Client: What is the target?

Consultant: It is a GNAT family acetyltransferase from prophage PSPPH06 of Pseudomonadota, possibly just one domain of the protein.

Client: The starting binder is a 74-residue minibinder.

Target sequence: MEIEQITHLPPQMAALEKEAVAEGFRFLTRLISDWNSGATRFDAPGECLMAAYLSQQLVGIGGMSVDPFTPIRTGRLRHMYVTPTSRGQQVGRRLINALLAHASMHFESVRLYTDTFGGTAFYLRCGFARTEDAQATHIVQLRKL

Starting binder: MSDEERIRRFVEWAKDTSEGPRGELERARFMLARHSRLLEKALRTGKYSPEEVAWLRVLVRFFAREAERLEARR

Predicted starting complex, target first:
């Protein structure tokens, strides 16, 4: 499995989007639209977009943005998606680890918002803690090493 | 930016980070319960800013309306 930071949408992004749409998610469609228009390119300090490949197949994506709802030095985890056929193979955890490693050079913490029990369970296993913030459901503190 | 636009952007942005089952009604109810509990705490303790309380009120209203809308479509 390869996790890599991408600076251009990979050719396989359209197929990944189609899978997400079939599951009822629209956030990859929004990601692609915002990328193509130039509205969001994940290019500020601390930001990144990461792709996961299994045998050269794009199987997952995840993003890190500056969190617009809190003071400077906080990242927001966004656009996490792993194809159904690749779930249970640690793709999501490897994406999270890469995103947090990148974020740790620029942010003190990372927040996210999940609206399901499944999402909650997953992010707790990835080391996030619940928070009582009005704009995030989970947070992880990043340690400088 | 208006409070309504800010809330709309937050809600759309938050759904972009969601994982789990595709049950829209279940998700709306889950988030309604969470934000209702936080609003009650904020009003009881007084430890949240007026801006945070206003935000929580709009989130509660939004998810209540979403749950009602989704229930009516079943």
């Amino acid at each position: 499995m390869e996790i890599e930071q991408i600076t251009h949408l990979p050719p396989q992004m359209a197929a990944l989007e189609k899978e997400a749409v079939a599951e009822g998610f629209r956030f990859l469609t929004r990601l692609i639209s915002d990328w193509n228009s130039g509205a969001t390119r994940f290019d500020a300090p601390g930001e990144c977009l990461m792709a996961a490949y299994l045998s050269q197949q794009l199987v997952g994506i995840g993003g890190m943005s500056v969190d617009p709802f809190t003071p400077i030095r906080t990242g927001r985890l966004r656009h996490m998606y792993v194809t159904p056929t690749s779930r249970g193979q640690q793709v999501g955890r490897r994406l999270i680890n890469a995103l947090l490693a990148h974020a740790s050079m620029h942010f003190e913490s990372v927040r996210l918002y999940t609206d399901t029990f499944g999402g909650t369970a997953f992010y707790l296993r990835c080391g996030f803690a619940r928070t009582e913030d009005a704009q995030a459901t989970h947070i992880v503190q990043l340690r400088k090493l | 930016m208006s409070d309504e636009e800010r809330i709309r952007r937050f809600v759309e942005w938050a759904k972009d980070t969601s994982e789990g089952p595709r049950g829209e009604l279940e998700r709306a109810r889950f988030m309604l319960a969470r934000h209702s509990r936080l609003l009650e705490k904020a009003l009881r303790t007084g430890k949240y800013s007026p801006e945070e309380v206003a935000w929580l009120r709009v989130l509660v209203r939004f998810f209540a309306r979403e749950a009602e809308r989704l229930e009516a479509r079943r």

Where does it sit?

Consultant: Binder helix 1 rests against target P68, F69, R76, R78 and Y113. The following loop runs from target F27 and H79 to T116, while helices 2 and 3 cover target Y113, D115 and the stretch from T131 to T137. All structures and effects here come from a structural model: they are likely, but remain unverified predictions.

Client: What happens with F10R and W13Y in helix 1?

Consultant: The pair is disfavored by the calculation. Binder F10 originally packs against target F69, Y113 and Q135, and binder W13 against target P68, F69, R76 and R78. The variant has no reliable pose. A charge may suit the aromatic patch poorly, but neither mutation is tested alone.

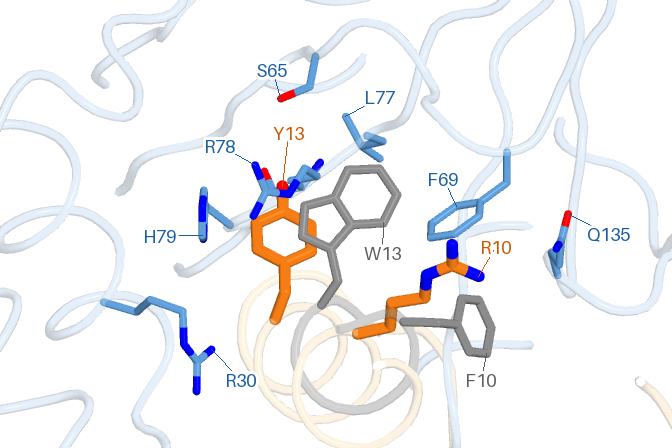
F10R and W13Y overlaid on the earlier pose near target F69, R78 and Q135, with old side chains gray, new ones orange and target residues blue. These views use one predicted model apiece and draw its polar contacts as dashes; only those that persist from model to model count as bonds in the text.

Client: And R27Y in helix 2 with L56E in helix 3?

Consultant: Predicted affinity decreases. Binder R27 forms a salt bridge with target D115, which tyrosine cannot reproduce, and L56E puts a charge where leucine touches target A134. Either could matter, and the model cannot place this variant with confidence.

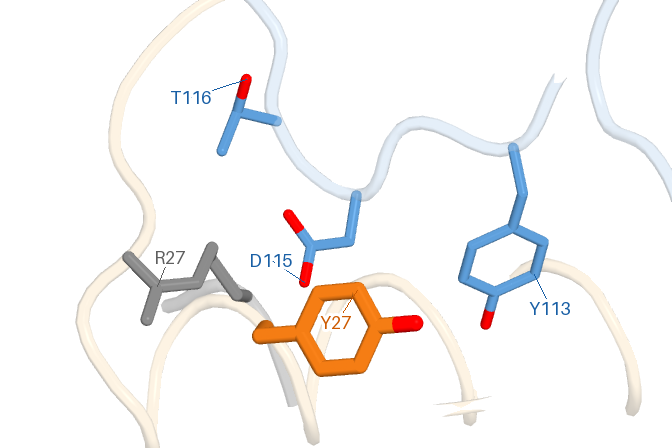
R27Y overlaid on the earlier pose beside target Y113, D115 and T116.

Client: What about D16Q alone, in the loop?

Consultant: It is expected to hurt. Binder D16 lies against target F27 and H79 and pairs with target R30. Glutamine is longer and neutral, so the missing charge is a plausible cause, though no dependable pose emerges.

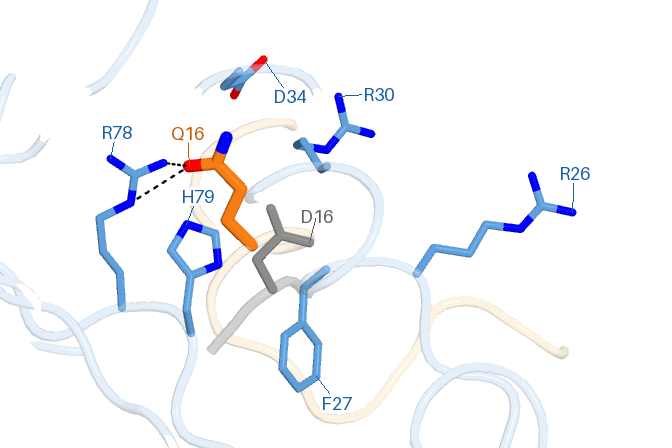
D16Q near target F27, R30 and H79.

Client: How does E19M, further along the loop, fare?

Consultant: Predicted affinity rises, making this the running best. The backbone hydrogen bond from binder E19 to target T116 disappears, and methionine finds no lasting partner, although binder S18 now touches target F25. The loop may settle differently, but these contacts don't clearly explain the gain.

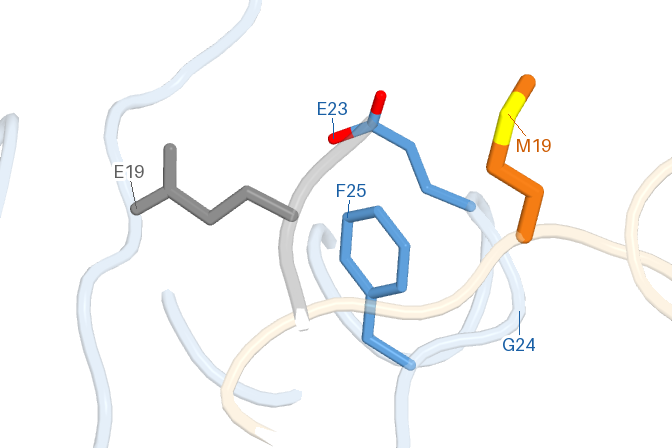
E19M near target E23, G24 and F25, with the old binder overlaid on the new pose.

Client: With M19 in place, what does D16R do?

Consultant: Predicted affinity falls sharply. In the running best, binder D16 only grazes target F27, H79, M80 and Y113, and the variant's placement is uncertain. A long positive side chain may be unwelcome near target R30 and R78.

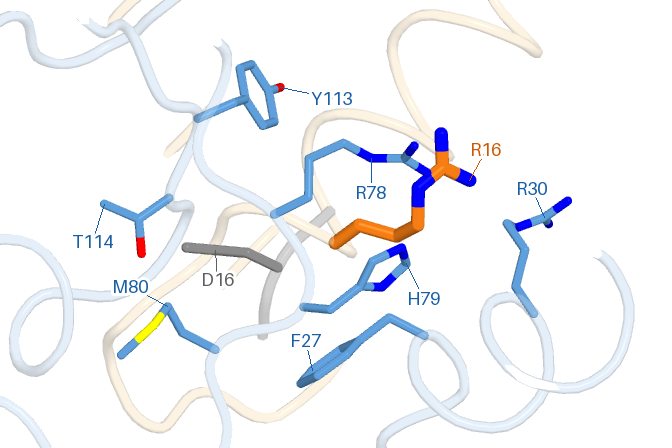
D16R overlaid on the earlier pose near target F27, R30, R78 and H79.

Client: And the smaller D16S?

Consultant: The calculation disfavors it, though less heavily than arginine. The aspartate's light contacts again give way to an unsettled pose. Since a small neutral residue also loses ground, bulk alone seems an insufficient explanation, and the negative charge probably matters.

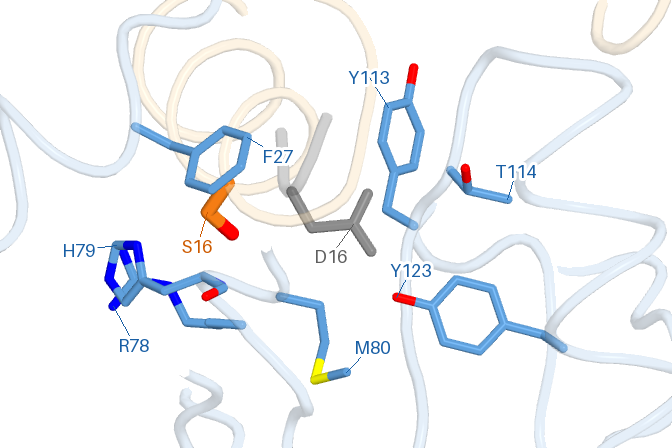
D16S overlaid on the earlier pose near target F27, R78 and H79.

Client: What about T17F, next door?

Consultant: That is expected to hurt. Binder T17 only brushes target F27, M80 and T114, and the phenylalanine variant has no trustworthy pose. The ring may be too large here, or the threonine hydroxyl may be missed.

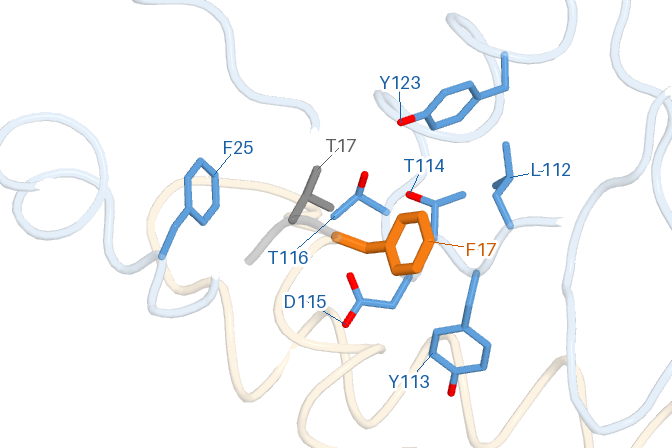
T17F overlaid on the earlier pose near target Y113, T114 and Y123.

Client: Suppose the loop takes T17P, S18Q and M19E together.

Consultant: Predicted affinity decreases greatly, and no convincing pose remains. Proline restricts the backbone and removes its amide hydrogen, glutamine replaces the serine touching target F25, and M19E undoes the earlier favored mutation. Their shares cannot be separated.

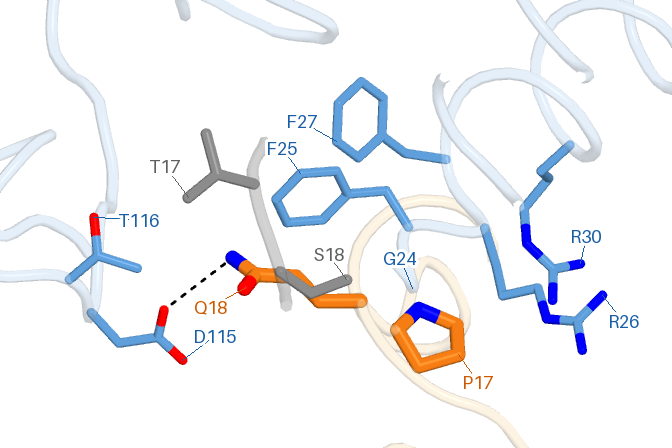
T17P and S18Q near target F25, F27 and T116.

Client: What comes of W13Y with K15L in helix 1?

Consultant: The calculation strongly favors them, and this becomes the running best. Binder Y13 keeps tryptophan's packing on target P68, F69, R76 and R78, with a side-chain hydrogen bond to R78 replacing a backbone one. Binder L15, like the lysine, only skims target F27.

The pose shifts, and the loop gains hydrogen bonds: binder D16 to target H79, and the backbones of binder T17 and S18 to target Y123 and T114 respectively. Binder S18 leaves target F25, and binder R27 loses its packing on target D115 and T116. Better seating of the loop may explain the gain, but neither mutation can claim it alone. Tyrosine's presence here does cast suspicion on F10R in the first variant.

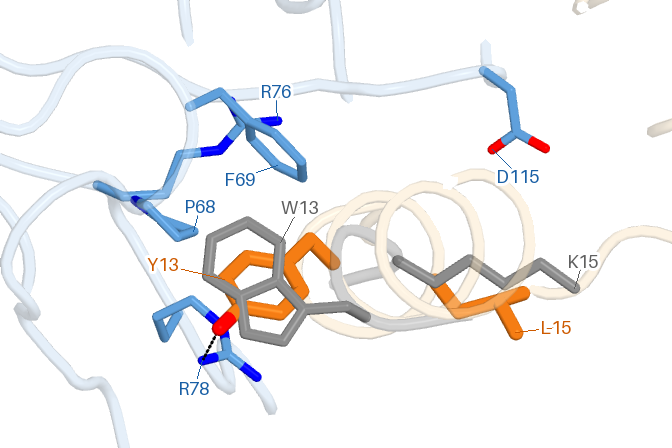
W13Y and K15L with target P68, F69, R76, R78 and D115.

Client: How about R9I and V11L in helix 1, plus R29A in helix 2?

Consultant: Predicted affinity increases, so the running best takes all three. None of the old residues holds a steady target contact, and of the new ones only I9 does, against target F69. That hydrophobic contact is a plausible contributor, though not isolated. The gain comes despite binder Y13 losing its hydrogen bond to target R78 and binder R8 approaching the like-charged target R30.

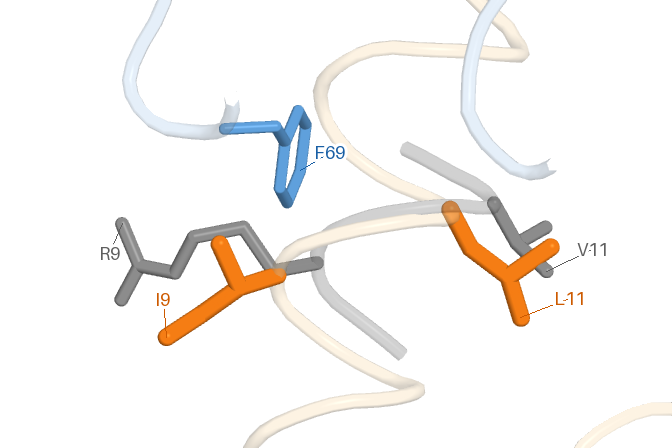
R9I and V11L with target F69.

Client: What do A14L, T17L and M19E do?

Consultant: They are expected to hurt considerably. Binder L14 touches target Y113, as alanine does. In the running best, binder T17 nestles against target L77, R78 and M80 and hydrogen-bonds to the Y113 backbone and Y123. Leucine keeps some packing but loses those bonds. Binder M19, by now resting on target M80, F122 and Y123, trades that packing for a glutamate hydrogen bond to Y123. The loop seems less well seated, as binder D16 also loses its backbone pairing with target H79.

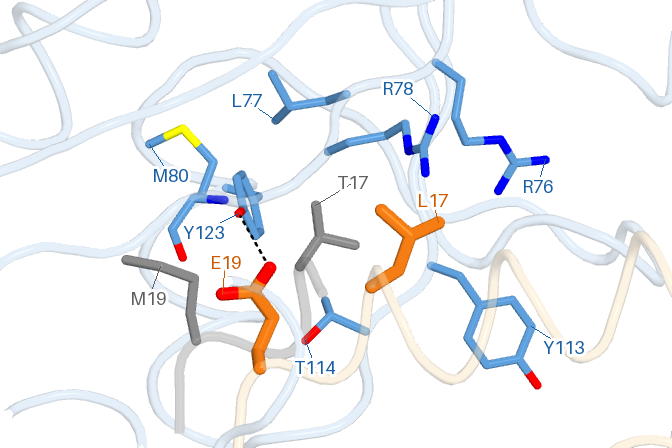
T17L and M19E near target L77, R78, M80, Y113 and Y123.

Client: And L15P in helix 1 with F30L in helix 2?

Consultant: Predicted affinity falls steeply. Binder F30 packs on target Y113 and D115, whereas leucine keeps no regular contact. Proline loses the faint touch of binder L15 on target F27 and may distort the helix end. Binder Y13 also comes off target F69. Either mutation could be responsible.

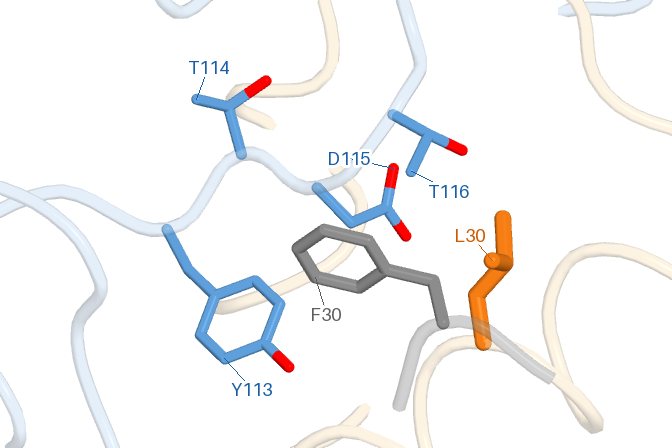
F30L near target Y113 and D115.

Client: What about R8I and A14L, both in helix 1?

Consultant: The pair is heavily disfavored by the calculation. Isoleucine removes the like-charge approach of binder R8 to target R30, and L14 reaches target D115 as well as Y113. Yet binder I9 loses target F69, and binder R34 loses target Y113. The larger residue at 14 may wedge the helices away, though R8I could contribute.

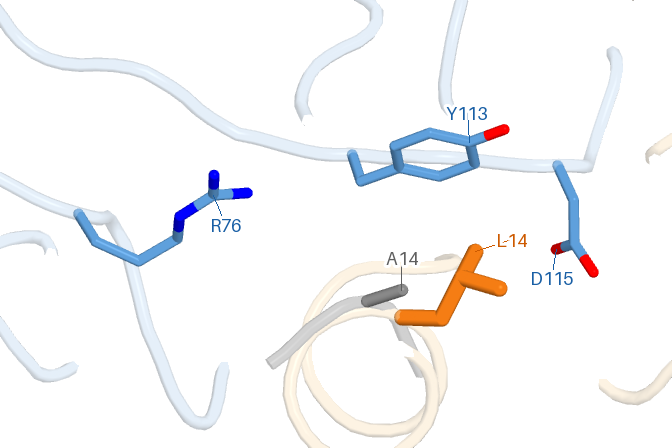
A14L near target R76, Y113 and D115.

Client: How does the combination of E12D, D16Q and L56W fare?

Consultant: Predicted affinity decreases markedly. Binder E12 packs on target R30, and aspartate forms a salt bridge there instead. However, binder D16 now has a salt bridge to target R78 and backbone pairing with H79 and M80. Glutamine reduces the bridge to a hydrogen bond and keeps only the M80 pairing. Binder W56 merely grazes target A134, where leucine packs. The loss fits the earlier D16Q result, without being attributable to it alone.

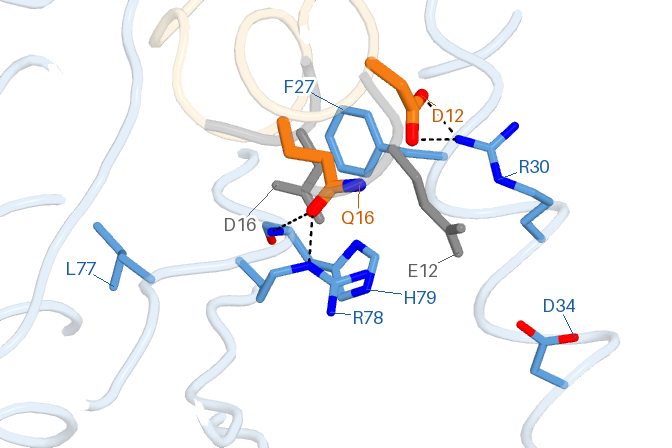
E12D and D16Q near target F27, R30, R78 and H79.

Client: What if the loop takes D16E and T17N, and helix 2 takes R34E?

Consultant: This is expected to hurt a great deal. Binder E16 keeps the salt bridge to target R78 but loses the hydrogen bonds to H79. Binder N17 adds hydrogen bonds while giving up threonine's packing on target L77, R78 and M80. Binder R34 bonds to the backbone of target T131, D133 and A136, and glutamate exchanges all that for a salt bridge with target R130. The new polar contacts apparently fail to make up for the old fit.

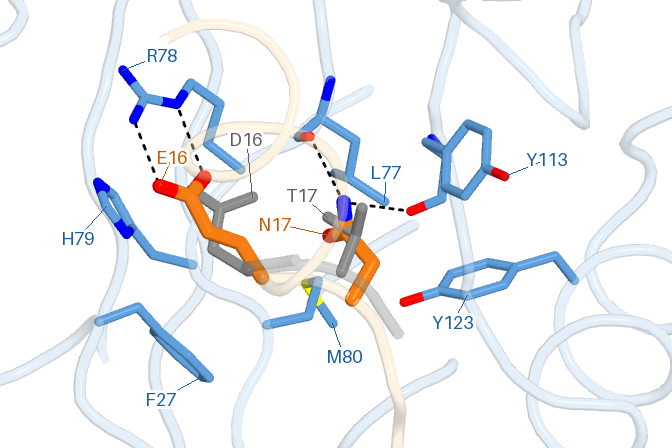
D16E and T17N near target L77, R78, H79, M80 and Y123.

Client: And A14Y with S18A?

Consultant: The calculation strongly disfavors them. Binder position 14 moves from target Y113 to P68, F69, R76 and R78, the patch used by binder Y13, which loses F69. Alanine at 18 lacks the backbone hydrogen bonds that serine makes to target T114 and T116. Since alanine has the same backbone groups, this suggests a displaced loop, from either mutation.

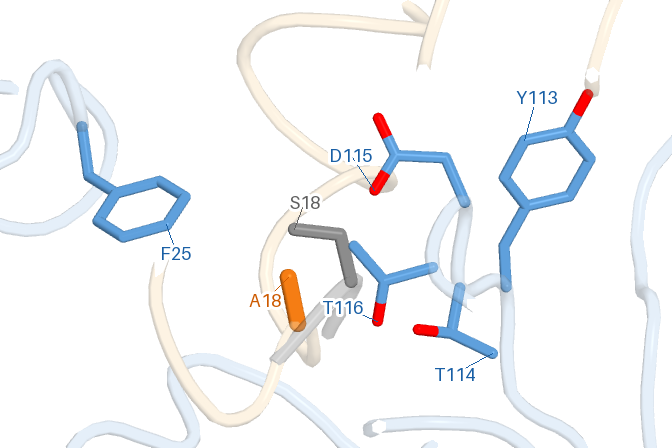
S18A beside target T114, D115 and T116.

Client: What happens with Y13L, A14V and D16V?

Consultant: Predicted affinity falls a long way, and the model finds no secure pose. The binder gives up the ring lying on target P68 and F69, the small residue against target Y113, and the carboxylate engaging target R78 and H79. Any of these could account for it.

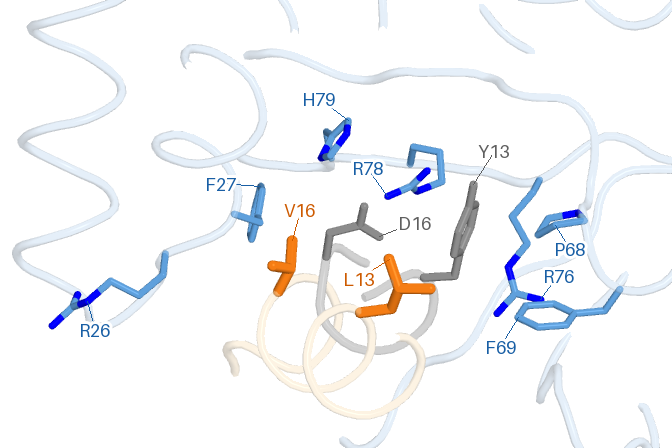
Y13L and D16V overlaid on the earlier pose near target P68, F69, R78 and H79.

Client: What does E12L do by itself in helix 1?

Consultant: Predicted affinity decreases substantially. Leucine still packs on target R30 and removes the like-charge approach to target D34. But binder D16 loses its contact with target F27 and its backbone pairing with H79, even as binder T17 and S18 gain contacts. Glutamate near target R30 may help position the loop, though the local contacts don't fully explain so large a loss.

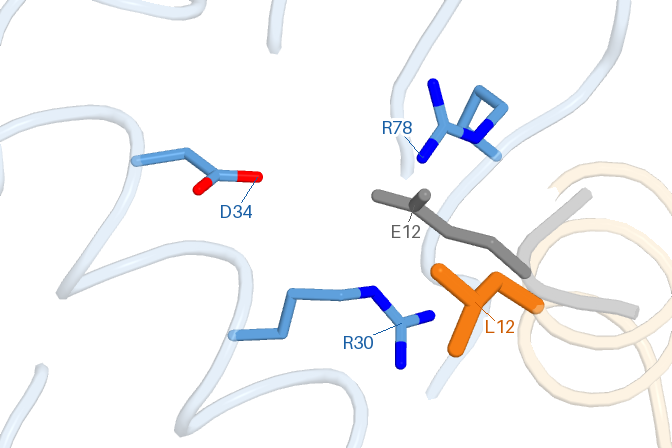
E12L near target R30, D34 and R78.

Client: Which design is best overall?

Consultant: It is the one carrying R9I, V11L, W13Y, K15L, E19M and R29A. Its predicted affinity is far above the start's, and its modelled interface is confident.

Final binder: MSDEERIRIFLEYALDTSMGPRGELERAAFMLARHSRLLEKALRTGKYSPEEVAWLRVLVRFFAREAERLEARR

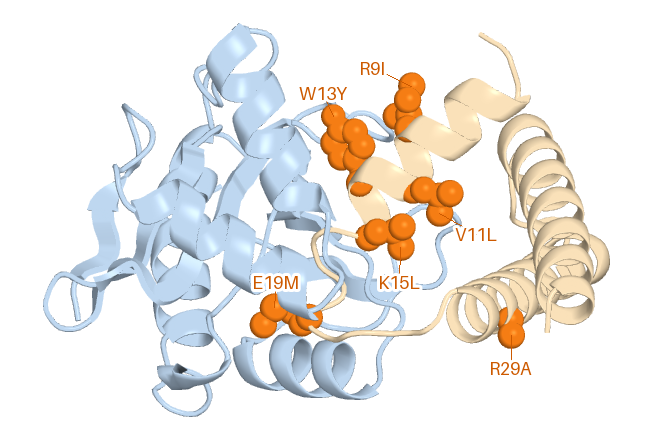
The whole final complex, with the target pale blue, the binder pale orange and side chains that differ from the start as orange spheres.

Client: So what does this target want from a binder?

Consultant: The predictions favor a closely seated loop: aspartate at binder 16 against target R78 and H79, threonine at 17 reaching the target Y113 backbone, serine at 18 beside target T114 and T116, and methionine at 19 on target M80, F122 and Y123.

In helix 1, they favor isoleucine at 9 and tyrosine at 13 around target F69, phenylalanine at 10 and a small alanine at 14 against target Y113, and glutamate at 12 near target R30. In helix 2, the best design keeps arginine at 27 for target D115, phenylalanine at 30 for target Y113, and arginine at 34 for the target backbone around D133. Leucine at 56 covers target A134.

The clearest things to avoid, from single mutations, are neutral or positive residues at 16, a bulky ring at 17 and leucine at 12. Larger residues at 14, proline in or just before the loop, and charges at 10 or 56 appear only in disfavored combinations, so those warnings are less certain.